# Questions at the Interface: An Antibody Against a RelE/ParE Family Toxin

The target is a RelE/ParE family toxin from the bacterium Ekhidna sp.

Target sequence: MNNYEVEATEAFMNKLLIIIDRIKEDRPTVAKKLRKEILQIVKSLRKMPFRYRQSIYFEDENTRDLIFKGFTIIYEIQNEKVVVFSIVKHQSIP

Starting antibody, heavy-chain and light-chain variable domains, each numbered sequentially: VH: EVQLVESGGGLVQPGGSLRLSCAASGFTLRDYDMHWVRQAPGKGLEWVAYIAPGEDSTYYADSVKGRFTISADTSKNTAYLQMNSLRAEDTAVYYCARDIDYEEQKAGVGDYFAYWGQGTLVTVSS VL: DIQMTQSPSSLSASVGDRVTITCRASQSIFDFLAWYQQKPGKAPKLLIYSASSLQSGVPSRFSGSRSGTDFTLTISSLQPEDFATYYCQQSFSFPLTFGQGTKVEIK

Predicted structure:
Amino acid sequence: MNNYEVEATEAFMNKLLIIIDRIKEDRPTVAKKLRKEILQIVKSLRKMPFRYRQSIYFEDENTRDLIFKGFTIIYEIQNEKVVVFSIVKHQSIP
Amino acid sequence: EVQLVESGGGLVQPGGSLRLSCAASGFTLRDYDMHWVRQAPGKGLEWVAYIAPGEDSTYYADSVKGRFTISADTSKNTAYLQMNSLRAEDTAVYYCARDIDYEEQKAGVGDYFAYWGQGTLVTVSS
Amino acid sequence: DIQMTQSPSSLSASVGDRVTITCRASQSIFDFLAWYQQKPGKAPKLLIYSASSLQSGVPSRFSGSRSGTDFTLTISSLQPEDFATYYCQQSFSFPLTFGQGTKVEIK
Repeated sequence: MNNYEVEATEAFMNKLLIIIDRIKEDRPTVAKKLRKEILQIVKSLRKMPFRYRQSIYFEDENTRDLIFKGFTIIYEIQNEKVVVFSIVKHQSIP
Repeated sequence: EVQLVESGGGLVQPGGSLRLSCAASGFTLRDYDMHWVRQAPGKGLEWVAYIAPGEDSTYYADSVKGRFTISADTSKNTAYLQMNSLRAEDTAVYYCARDIDYEEQKAGVGDYFAYWGQGTLVTVSS
Repeated sequence: DIQMTQSPSSLSASVGDRVTITCRASQSIFDFLAWYQQKPGKAPKLLIYSASSLQSGVPSRFSGSRSGTDFTLTISSLQPEDFATYYCQQSFSFPLTFGQGTKVEIK
């Protein structure tokens, strides 16, 4: 079974924490749950990371979009490594 | 005042079952993450299980997955750990733990165990 | 799973000494790290959360810091009540994991 090494960048975490802090202002328990869910689904990319669609934001076969609860988690697959580098809301503006 | 009191520990044979209780006071259990953490005699701490506030979202350590079930009864302000198919390696003091308040966290939202019960001993022995 | 490796596993020190305990994560956990103190027969006590934030009621001689995946707990001037076992814990992702502990002893 091929297990990829999954790595989250500082850029991804900064974007995630901004999203979480915004939600925390109104619904702190929802924010905490969402952070855990997002990090768990990111960890799941250790197996079969090609199962999600090619990114609509980047013209690269190895860059993929994982859609979860209105967010798009963007990652790149290189060799046996997955680099999760961004998260965006589904084209929503602040 | 926040208090957690575990109960239900005891001696049980391998393959047996036991239900631990964690009675909470001084806060509404439904509003907080709750965890079980165990410590085998003379050993370190091992995280066991998690239950999300107000929901049945749960997660377990691989060592107990499929055998243990964490739950909560908000009407009794009590969390539970149902332990089935017990093994000798499950012998430990079991603690329930509550996270710190969200307002105390300056950056992000993590699971940091600010409140612990006194622990209840589970011995699994022939 | 994220492995947390503490060092040293034990140390001997005198009252007044500066004590440093380290914890290394097997991958980046950013600042999602807590430190606990545990005395024999007692539940653990939270000292530091988010790598460097001091928990309420904890003496200021305790401090935490991060350098990459290396985390440090420092006791600036060891007191008699500080002889205990110390654990780190990552809270970045499930399963939550603890280091194996560092026992701080007299002498």

Structures and outcomes alike are computed: each effect comes from a structure prediction model's scoring of the interface, and no experiment has confirmed any of them.

## CDR-H3 and its neighbours

Q: Is predicted binding to the target diminished in the variant with heavy-chain D31N, V109A and D111Y?

A: Yes, much diminished by prediction, so the starting design stays the template. There, heavy-chain Asp31 in CDR-H1 only grazes target Thr29. In CDR-H3, Val109 packs against target Lys24 and Lys32, its backbone hydrogen-bonding to Arg35, and Asp111 forms salt bridges with target Lys32, Arg35 and Lys36. The model cannot settle on a placement for the variant, so its new contacts are unreadable. Tyrosine lacks the negative charge of Asp111, which probably matters beside three basic residues, but the three changes arrive together.

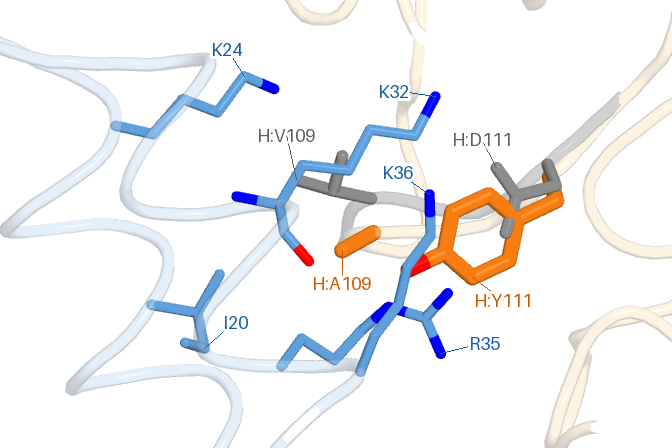
Close-up of heavy-chain V109A and D111Y, the variant laid onto the earlier design's pose, with old side chains gray, new ones orange and target Ile20, Lys24, Lys32, Arg35 and Lys36 blue. The close-ups each come from a single predicted structure, whose polar contacts are dashed; the description keeps to bonds found in a majority of the models.

Q: Categorise heavy-chain Y102D with Q105E, both in CDR-H3: affinity-enhancing, affinity-reducing, or affinity-neutral?

A: Affinity-neutral, by prediction, and the template stays. Heavy-chain Tyr102 packs on target Pro28, Thr29 and Lys32, with a backbone hydrogen bond to Lys24. Asp102 exchanges all of that for a salt bridge with Lys32. Residue 105 keeps its backbone hydrogen bond to Lys24 either way. Elsewhere, heavy-chain Tyr50 loses its hydrogen bond to Lys36, and backbone bonds from heavy-chain Gly110 to Lys32 and light-chain Ser91 to Arg35 also go. The new charge pairing may roughly offset the losses.

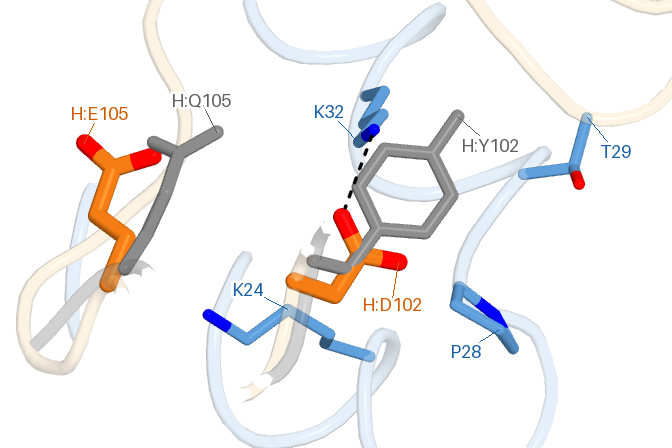
Close-up of heavy-chain Y102D and Q105E, with target Lys24, Pro28, Thr29 and Lys32.

Q: What do heavy-chain E55L, in CDR-H2, and G110E, in CDR-H3, do to predicted binding?

A: They weaken it greatly, according to the model, and the template is kept. Heavy-chain Glu55 has no steady target contact to lose. Gly110 gives a backbone hydrogen bond to target Lys32. With both changes made, no trustworthy arrangement emerges, so there are no new contacts to compare. One possible reason is size: glycine has no side chain, and glutamate puts a sizeable one close to the target. The pair does not reveal which change matters more.

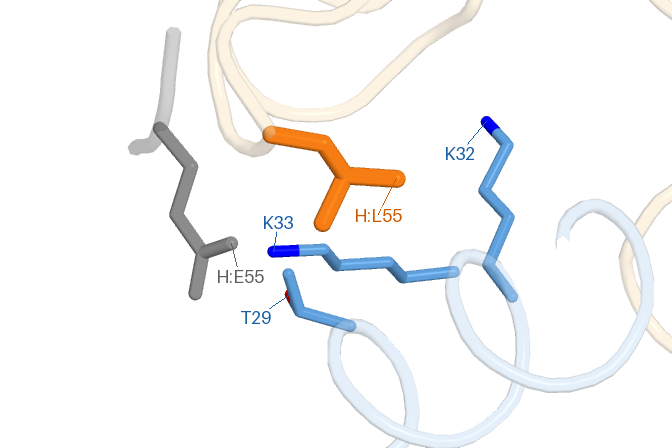
Close-up of heavy-chain E55L, with target Thr29, Lys32 and Lys33.

Q: Quick sanity check on heavy-chain G108S with light-chain F30I: predicted gain, loss, or wash?

A: Loss, and a large one by prediction; the template stands. Heavy-chain Gly108, in CDR-H3, just brushes target Leu17, Asp21 and Lys24. Light-chain Phe30, in CDR-L1, does more, packing on target Ala8, Thr9, Glu10 and Met13. The variant's placement is too uncertain to show what replaces these contacts. Isoleucine is hydrophobic too, but it has no aromatic ring, so greasiness alone may not be enough at position 30. Serine 108 could also share the blame.

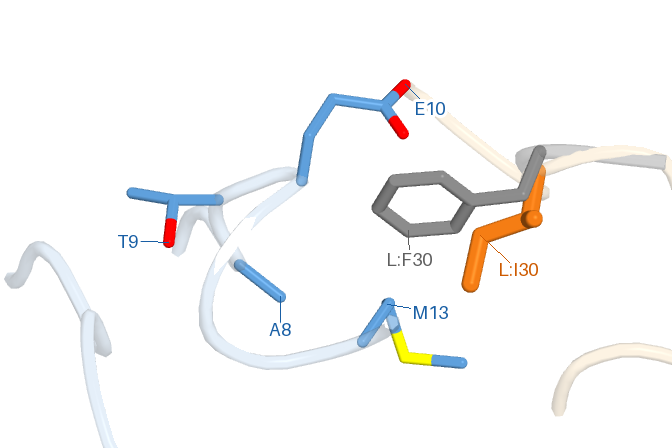
Close-up of light-chain F30I, the variant laid onto the earlier design's pose, with target Ala8, Thr9, Glu10 and Met13.

## CDR-H1, CDR-H2 and the light-chain edge

Q: Does the variant with heavy-chain D33G, in CDR-H1, and D56G, in CDR-H2, enhance predicted binding to the target?

A: Yes, it is predicted to bind better, and it becomes the new template. The contacts do not explain why. Heavy-chain Asp33 had packed on target Lys32 and formed salt bridges with Lys32 and Lys36; Gly33 has no steady contact. Position 56 has none before or after. Heavy-chain Tyr50 also loses its hydrogen bond to and packing on Lys36, and Tyr59 its packing on Gln40. The one listed gain is a backbone hydrogen bond from heavy-chain Gly108 to Lys24. The two changes remain unseparated.

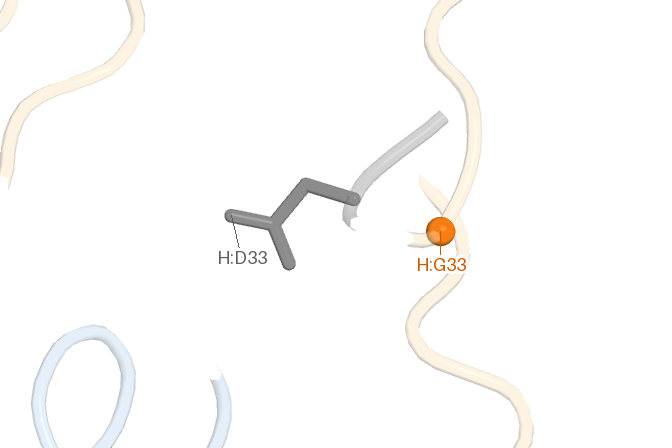
Close-up of heavy-chain D33G, the old binder laid onto the new pose, with no target residue close enough to be drawn.

Q: Is predicted binding diminished in the variant with heavy-chain Y50Q and light-chain F30K and F94D?

A: Yes, greatly diminished by prediction, so the template does not move. In it, heavy-chain Tyr50, in CDR-H2, hydrogen-bonds to target Lys32. Light-chain Phe30 packs on target Ala8, Thr9, Glu10 and Met13, and light-chain Phe94, in CDR-L3, packs on Lys36. None of the replacements can be located with confidence. Three aromatic rings vanish at once, and a charged lysine is probably a poor stand-in for phenylalanine beside Ala8 and Met13. No single change can be held responsible.

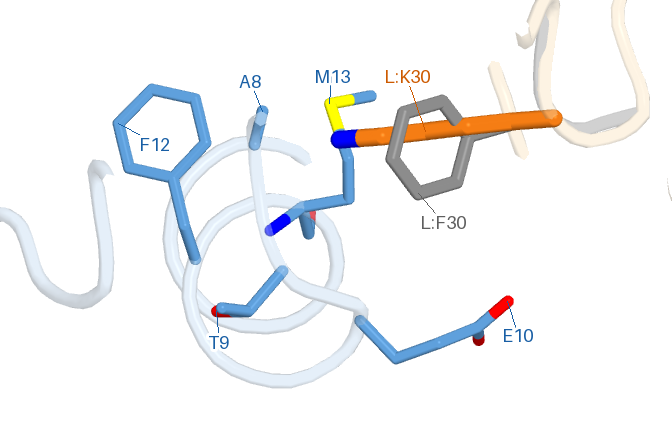
Close-up of light-chain F30K, the variant laid onto the earlier design's pose, with target Ala8, Thr9, Glu10, Phe12 and Met13.

Q: Categorise heavy-chain G110S with D111Y, neighbours in CDR-H3: affinity-enhancing, affinity-reducing, or affinity-neutral?

A: Affinity-reducing, strongly so in the prediction, and the template remains. Heavy-chain Gly110 lightly touches target Lys32 and Arg35. Asp111 packs on Lys32 and forms salt bridges with Lys32 and Lys36. The altered loop has no dependable position against the target. Replacing aspartate with uncharged tyrosine removes the means of pairing with those lysines, a likely part of the trouble, although serine at 110 comes along with it.

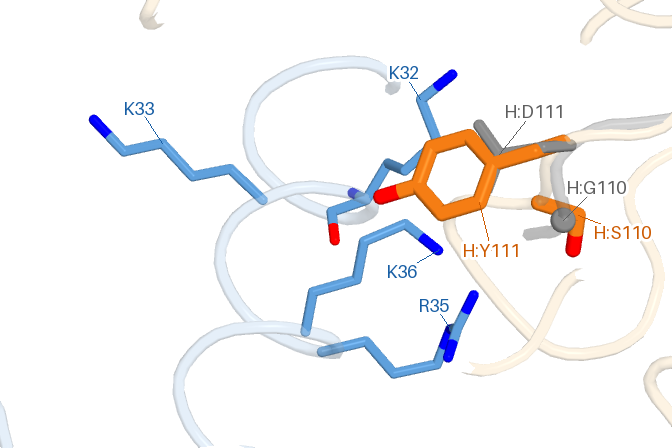
Close-up of heavy-chain G110S and D111Y, the variant laid onto the earlier design's pose, with target Lys32, Lys33, Arg35 and Lys36.

Q: What do heavy-chain D31E and G108E, with light-chain F32Y, do to predicted binding?

A: They weaken it severely, by the model's account, and the template is retained. Heavy-chain Asp31 merely skims target Thr29. Gly108 makes backbone hydrogen bonds to target Asp21 and Lys24, and light-chain Phe32, in CDR-L1, packs on Met13 and Arg35. The variant yields no pose firm enough to read, so the contacts cannot say which of the three changes does the harm.

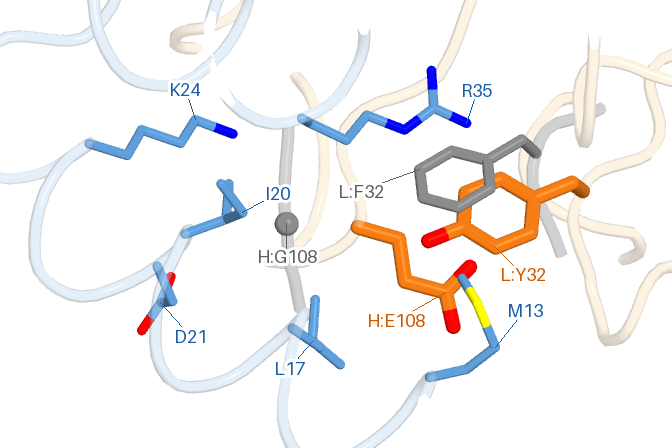
Close-up of heavy-chain G108E and light-chain F32Y, with target Met13, Leu17, Ile20, Asp21, Lys24 and Arg35.

## The CDR-H3 tip and the light-chain loops

Q: Quick sanity check on heavy-chain Y102L with A107P, both in CDR-H3: predicted gain, loss, or wash?

A: Wash, on the prediction, and the template is unchanged. Heavy-chain Tyr102 packs on target Pro28; Leu102 keeps that, adds packing on Lys24 and makes a backbone hydrogen bond to it. Ala107 only grazes Leu17 and Asp21, whereas Pro107 packs on Leu17. Elsewhere, heavy-chain Ala52 gains packing on Thr29, heavy-chain Val109 on Ile20 and light-chain Phe32 on Leu39. The contacts do not show why these additions bring no predicted benefit.

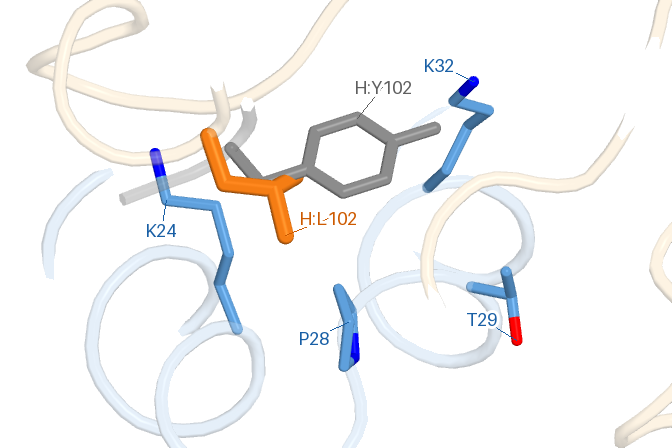
Close-up of heavy-chain Y102L, with target Lys24, Pro28, Thr29 and Lys32.

Q: Does the variant with heavy-chain D31T and light-chain F30S enhance predicted binding to the target?

A: No, it reduces predicted binding by a wide margin, leaving the template as it is. Heavy-chain Asp31 has only a glancing contact with target Thr29, while light-chain Phe30 packs on Ala8, Thr9, Glu10 and Met13. Where the new side chains would settle is unclear. Serine is small and polar, so it probably cannot replace the packing of a phenylalanine ring, though threonine at 31 changes in the same step.

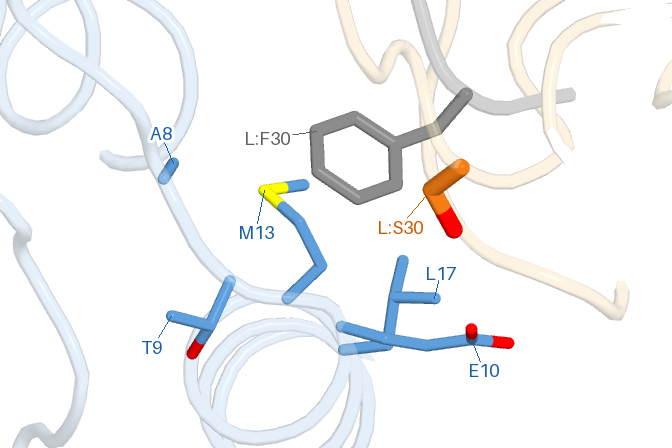
Close-up of light-chain F30S, with target Ala8, Thr9, Glu10, Met13 and Leu17.

Q: Is predicted binding diminished in the variant with heavy-chain Y102W and V109R, both in CDR-H3?

A: Yes, heavily diminished by prediction; the template holds. The whole pose shifts. Heavy-chain Trp102 packs on target Lys24, Pro28 and Lys32, where Tyr102 packs on Pro28 alone. Val109 had packed on Lys24, Ala31 and Lys32; Arg109 instead packs on Leu17 and forms a salt bridge with Asp21, keeping the backbone hydrogen bond to Arg35. Gly108 loses its backbone bonds to Asp21 and Lys24. Despite the new salt bridge, a positive arginine probably sits uneasily near the target's lysines.

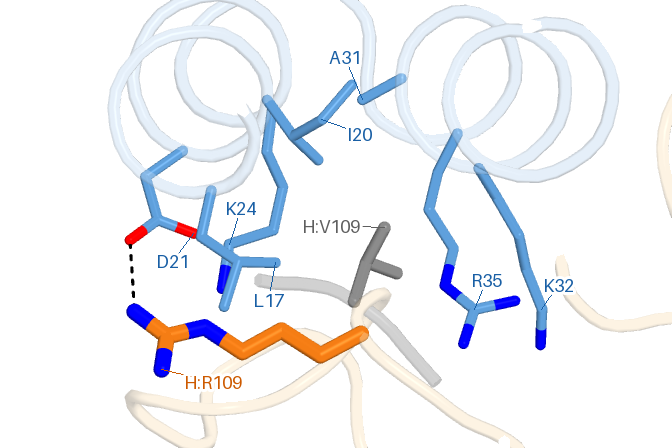
Close-up of heavy-chain V109R, with target Leu17, Ile20, Asp21, Lys24, Ala31, Lys32 and Arg35.

Q: Categorise heavy-chain V109L, in CDR-H3, with light-chain S93N, in CDR-L3: affinity-enhancing, affinity-reducing, or affinity-neutral?

A: Affinity-enhancing, by prediction, and this variant becomes the template. Heavy-chain Leu109 keeps the packing on target Lys24, Ala31 and Lys32 and adds Ile20, while losing valine's backbone hydrogen bond to Arg35. Light-chain Ser93 barely met Lys36; the Asn93 side chain hydrogen-bonds to Gln40 and to the backbone of Leu39, and packs on Leu39. Heavy-chain Tyr50, Tyr59 and Tyr102 gain packing on Lys36, Gln40 and Lys32, while Gly108 loses its backbone bond to Lys24. Leucine's larger hydrophobic side chain plausibly helps, but the two changes share the credit.

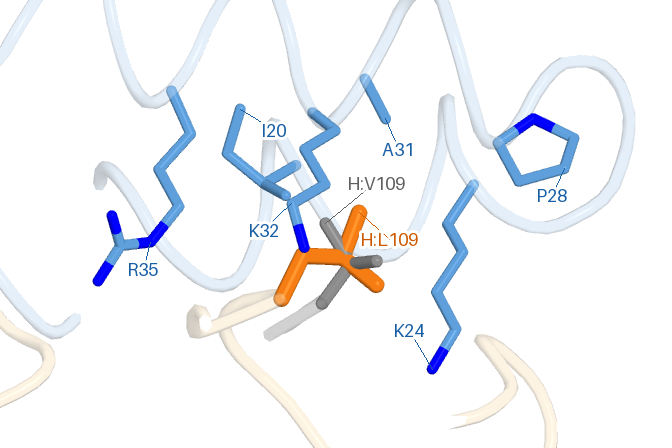
Close-up of heavy-chain V109L, with target Ile20, Lys24, Pro28, Ala31, Lys32 and Arg35.

Q: What do heavy-chain L109Y and light-chain F30W do to predicted binding?

A: They weaken it substantially in the prediction, so the template persists. Heavy-chain Tyr109 still packs on target Ile20, Lys24 and Lys32, loses Ala31, and gains packing on and a hydrogen bond to Asp21, plus a backbone bond to Arg35. Light-chain Trp30 keeps Ala8 and Met13 but drops Thr9 and Glu10. Heavy-chain Tyr50 loses packing on Lys36, Tyr102 on Thr29, and Gly110 its backbone bond to Lys32. Both new side chains are bulkier, which may disturb the fit.

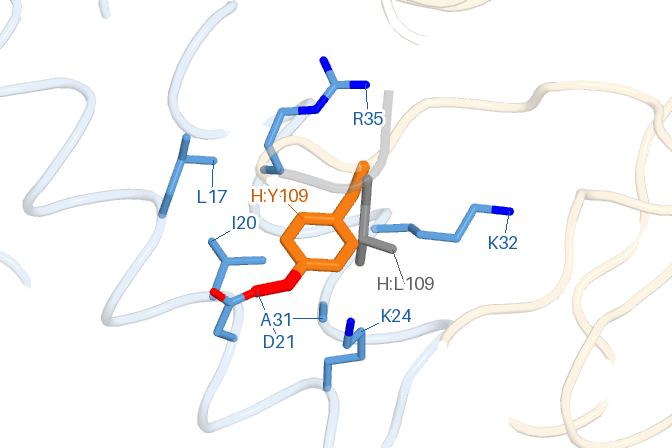
Close-up of heavy-chain L109Y, with target Leu17, Ile20, Asp21, Lys24, Ala31, Lys32 and Arg35.

## CDR-H2, CDR-H3 and the light-chain loops together

Q: Quick sanity check on heavy-chain Y59W, in CDR-H2, with L109V, in CDR-H3: predicted gain, loss, or wash?

A: Loss, a plain one by prediction, and the template is not replaced. Heavy-chain Tyr59 packs on target Lys36 and Gln40, but Trp59 finds no steady contact. Val109 keeps Lys24 and Lys32, gives up Ile20 and Ala31, and regains the backbone hydrogen bond to Arg35. Heavy-chain Pro53 gains packing on Thr29. Valine's smaller side chain probably covers less of the target, but the loss at position 59 may count as well.

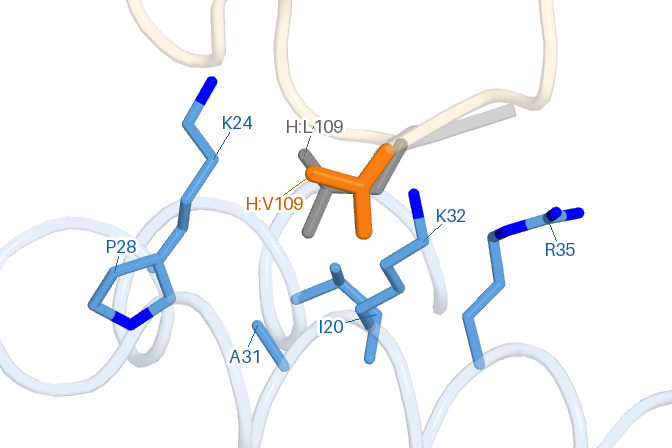
Close-up of heavy-chain L109V, with target Ile20, Lys24, Pro28, Ala31, Lys32 and Arg35.

Q: Does the variant with heavy-chain A107L, in CDR-H3, and light-chain F32V, in CDR-L1, enhance predicted binding to the target?

A: No, it reduces predicted binding markedly, and the template stays put. Heavy-chain Ala107 makes slight contact with target Leu17, Asp21 and Lys24, and light-chain Phe32 packs on Met13 and Arg35. The model offers no secure placement for either replacement. Valine is smaller than phenylalanine and has no ring, so it probably packs less well, but the larger leucine at 107 could equally be at fault.

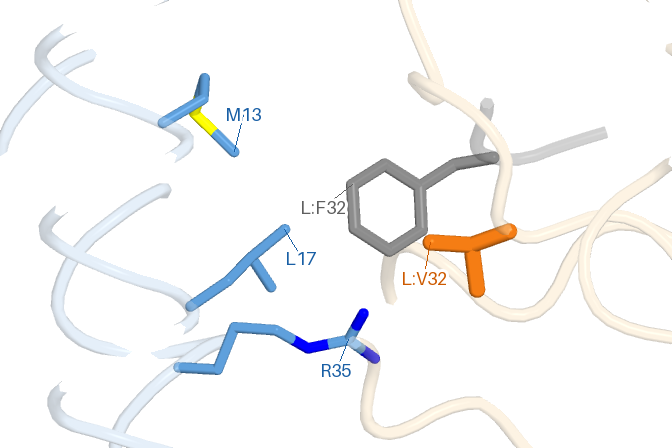
Close-up of light-chain F32V, with target Met13, Leu17 and Arg35.

Q: Is predicted binding diminished in the variant with heavy-chain A107N and G110D, both in CDR-H3?

A: Yes, very much diminished by prediction, and the template carries on. Heavy-chain Ala107 has faint contact with target Leu17, Asp21 and Lys24, and Gly110 makes a backbone hydrogen bond to Lys32. The changed loop cannot be placed reliably. Aspartate's negative charge near Lys32 brings no visible rescue, so the added side chain may be the problem at 110, though asparagine at 107 clouds the reading.

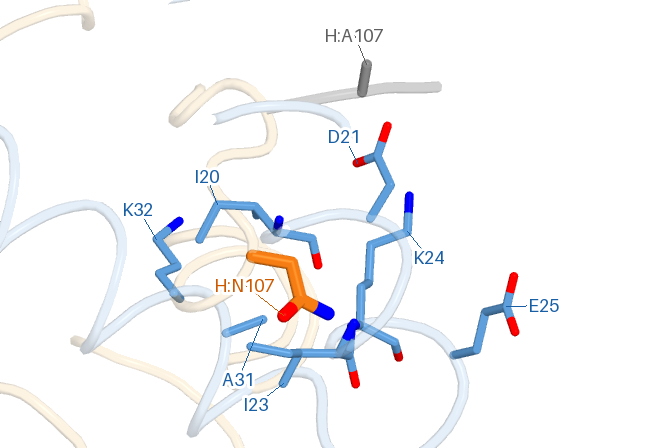
Close-up of heavy-chain A107N, the variant laid onto the earlier design's pose, with target Ile20, Asp21, Ile23, Lys24, Glu25, Ala31 and Lys32.

Q: Categorise heavy-chain G108D, in CDR-H3, with light-chain N93F and F94Y, in CDR-L3: affinity-enhancing, affinity-reducing, or affinity-neutral?

A: Affinity-enhancing, by prediction, and the variant becomes the template. Heavy-chain Asp108 keeps the backbone hydrogen bond to target Arg35 but loses the one to Asp21. Light-chain Phe93 trades asparagine's hydrogen bonds for packing on Leu39 and Lys43. Light-chain Tyr94 keeps its packing on Lys36 and backbone bonds to Gln40 and Lys43, and adds packing on Gln40 and a hydrogen bond to Lys36. Heavy-chain Ala107 now packs on Asp21, Leu109 regains a backbone bond to Arg35, and Asp111 adds a salt bridge there. Light-chain Arg66 loses its salt bridge with Glu10, and Phe92 its backbone bond to Arg35. Tyrosine, an aromatic ring with a polar hydroxyl, plausibly suits Lys36, but the three changes are not separated.

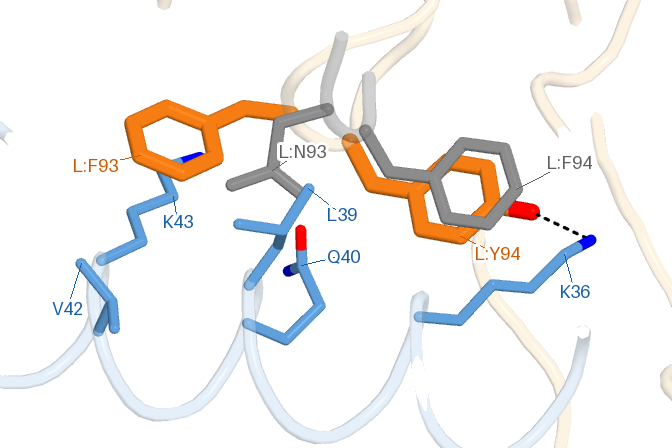
Close-up of light-chain N93F and F94Y, with target Lys36, Leu39, Gln40, Val42 and Lys43.

Q: What do heavy-chain Y50F and Y59K, in CDR-H2, and Y102P, in CDR-H3, do to predicted binding?

A: They weaken it plainly, according to the prediction, and the template is kept. Heavy-chain Phe50 still packs on target Lys36 but, lacking tyrosine's hydroxyl, loses the hydrogen bond, a likely contributor. Lys59 skims Gln40 just as Tyr59 did, and Pro102 still packs on Pro28 and Lys32. Heavy-chain Asp99 gains a salt bridge with Lys36 and Glu103 packing on Pro28. Against that, Asp111 loses its salt bridge with Lys32, and light-chain Tyr94 both its hydrogen bond to and packing on Lys36.

## The complete interface

The best design overall is the current template, carrying heavy-chain D33G, D56G, G108D and V109L and light-chain S93F and F94Y relative to the start. It is predicted to bind far better than the starting antibody, with a confidently modelled interface.

Final sequence: VH: EVQLVESGGGLVQPGGSLRLSCAASGFTLRDYGMHWVRQAPGKGLEWVAYIAPGEGSTYYADSVKGRFTISADTSKNTAYLQMNSLRAEDTAVYYCARDIDYEEQKADLGDYFAYWGQGTLVTVSS VL: DIQMTQSPSSLSASVGDRVTITCRASQSIFDFLAWYQQKPGKAPKLLIYSASSLQSGVPSRFSGSRSGTDFTLTISSLQPEDFATYYCQQSFFYPLTFGQGTKVEIK

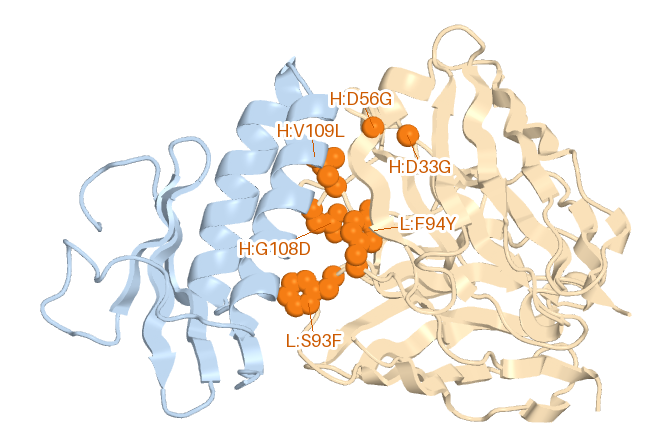
The whole final complex, target pale blue and binder pale orange, with the side chains that differ from the start as orange spheres.

## What this target wants from a binder

The predictions favor a binder that answers a basic, partly greasy helical surface with both negative charge and hydrophobic packing. Heavy-chain position 111 appears to need aspartate, which pairs with target Lys32, Arg35 and Lys36; both variants with tyrosine there fare far worse, though never as a lone change. More negative charge is not automatically better, since the variant losing Asp33 and Asp56 is predicted to improve.

At heavy-chain 109, leucine is the favored side chain, packing on target Ile20, Lys24, Ala31 and Lys32. Designs with valine trail it, and those with alanine, arginine or tyrosine do badly, always alongside other changes. Glycine looks safest at 110, where serine, aspartate and glutamate all appear in failing variants. Position 108 is less clear: aspartate sits in the best design, while serine and glutamate occur in poor ones.

On the light chain, the predictions favor phenylalanine at 30, against target Ala8, Thr9, Glu10 and Met13, and at 32, against Met13, Arg35 and Leu39. No substitute tried at either position succeeds, though none is tested alone. Aromatic side chains at 93 and 94 suit Leu39, Lys43, Lys36 and Gln40, with tyrosine at 94 adding a hydrogen bond to Lys36.

Heavy-chain Tyr50 seems worth keeping for its packing on and hydrogen bond to Lys36. Position 102 tolerates aspartate or leucine in neutral pairs, so tyrosine there looks useful rather than essential. The things to avoid, with the doubt that paired changes leave, are losing Asp111, adding a side chain at 110, and replacing the light-chain phenylalanines at 30 and 32.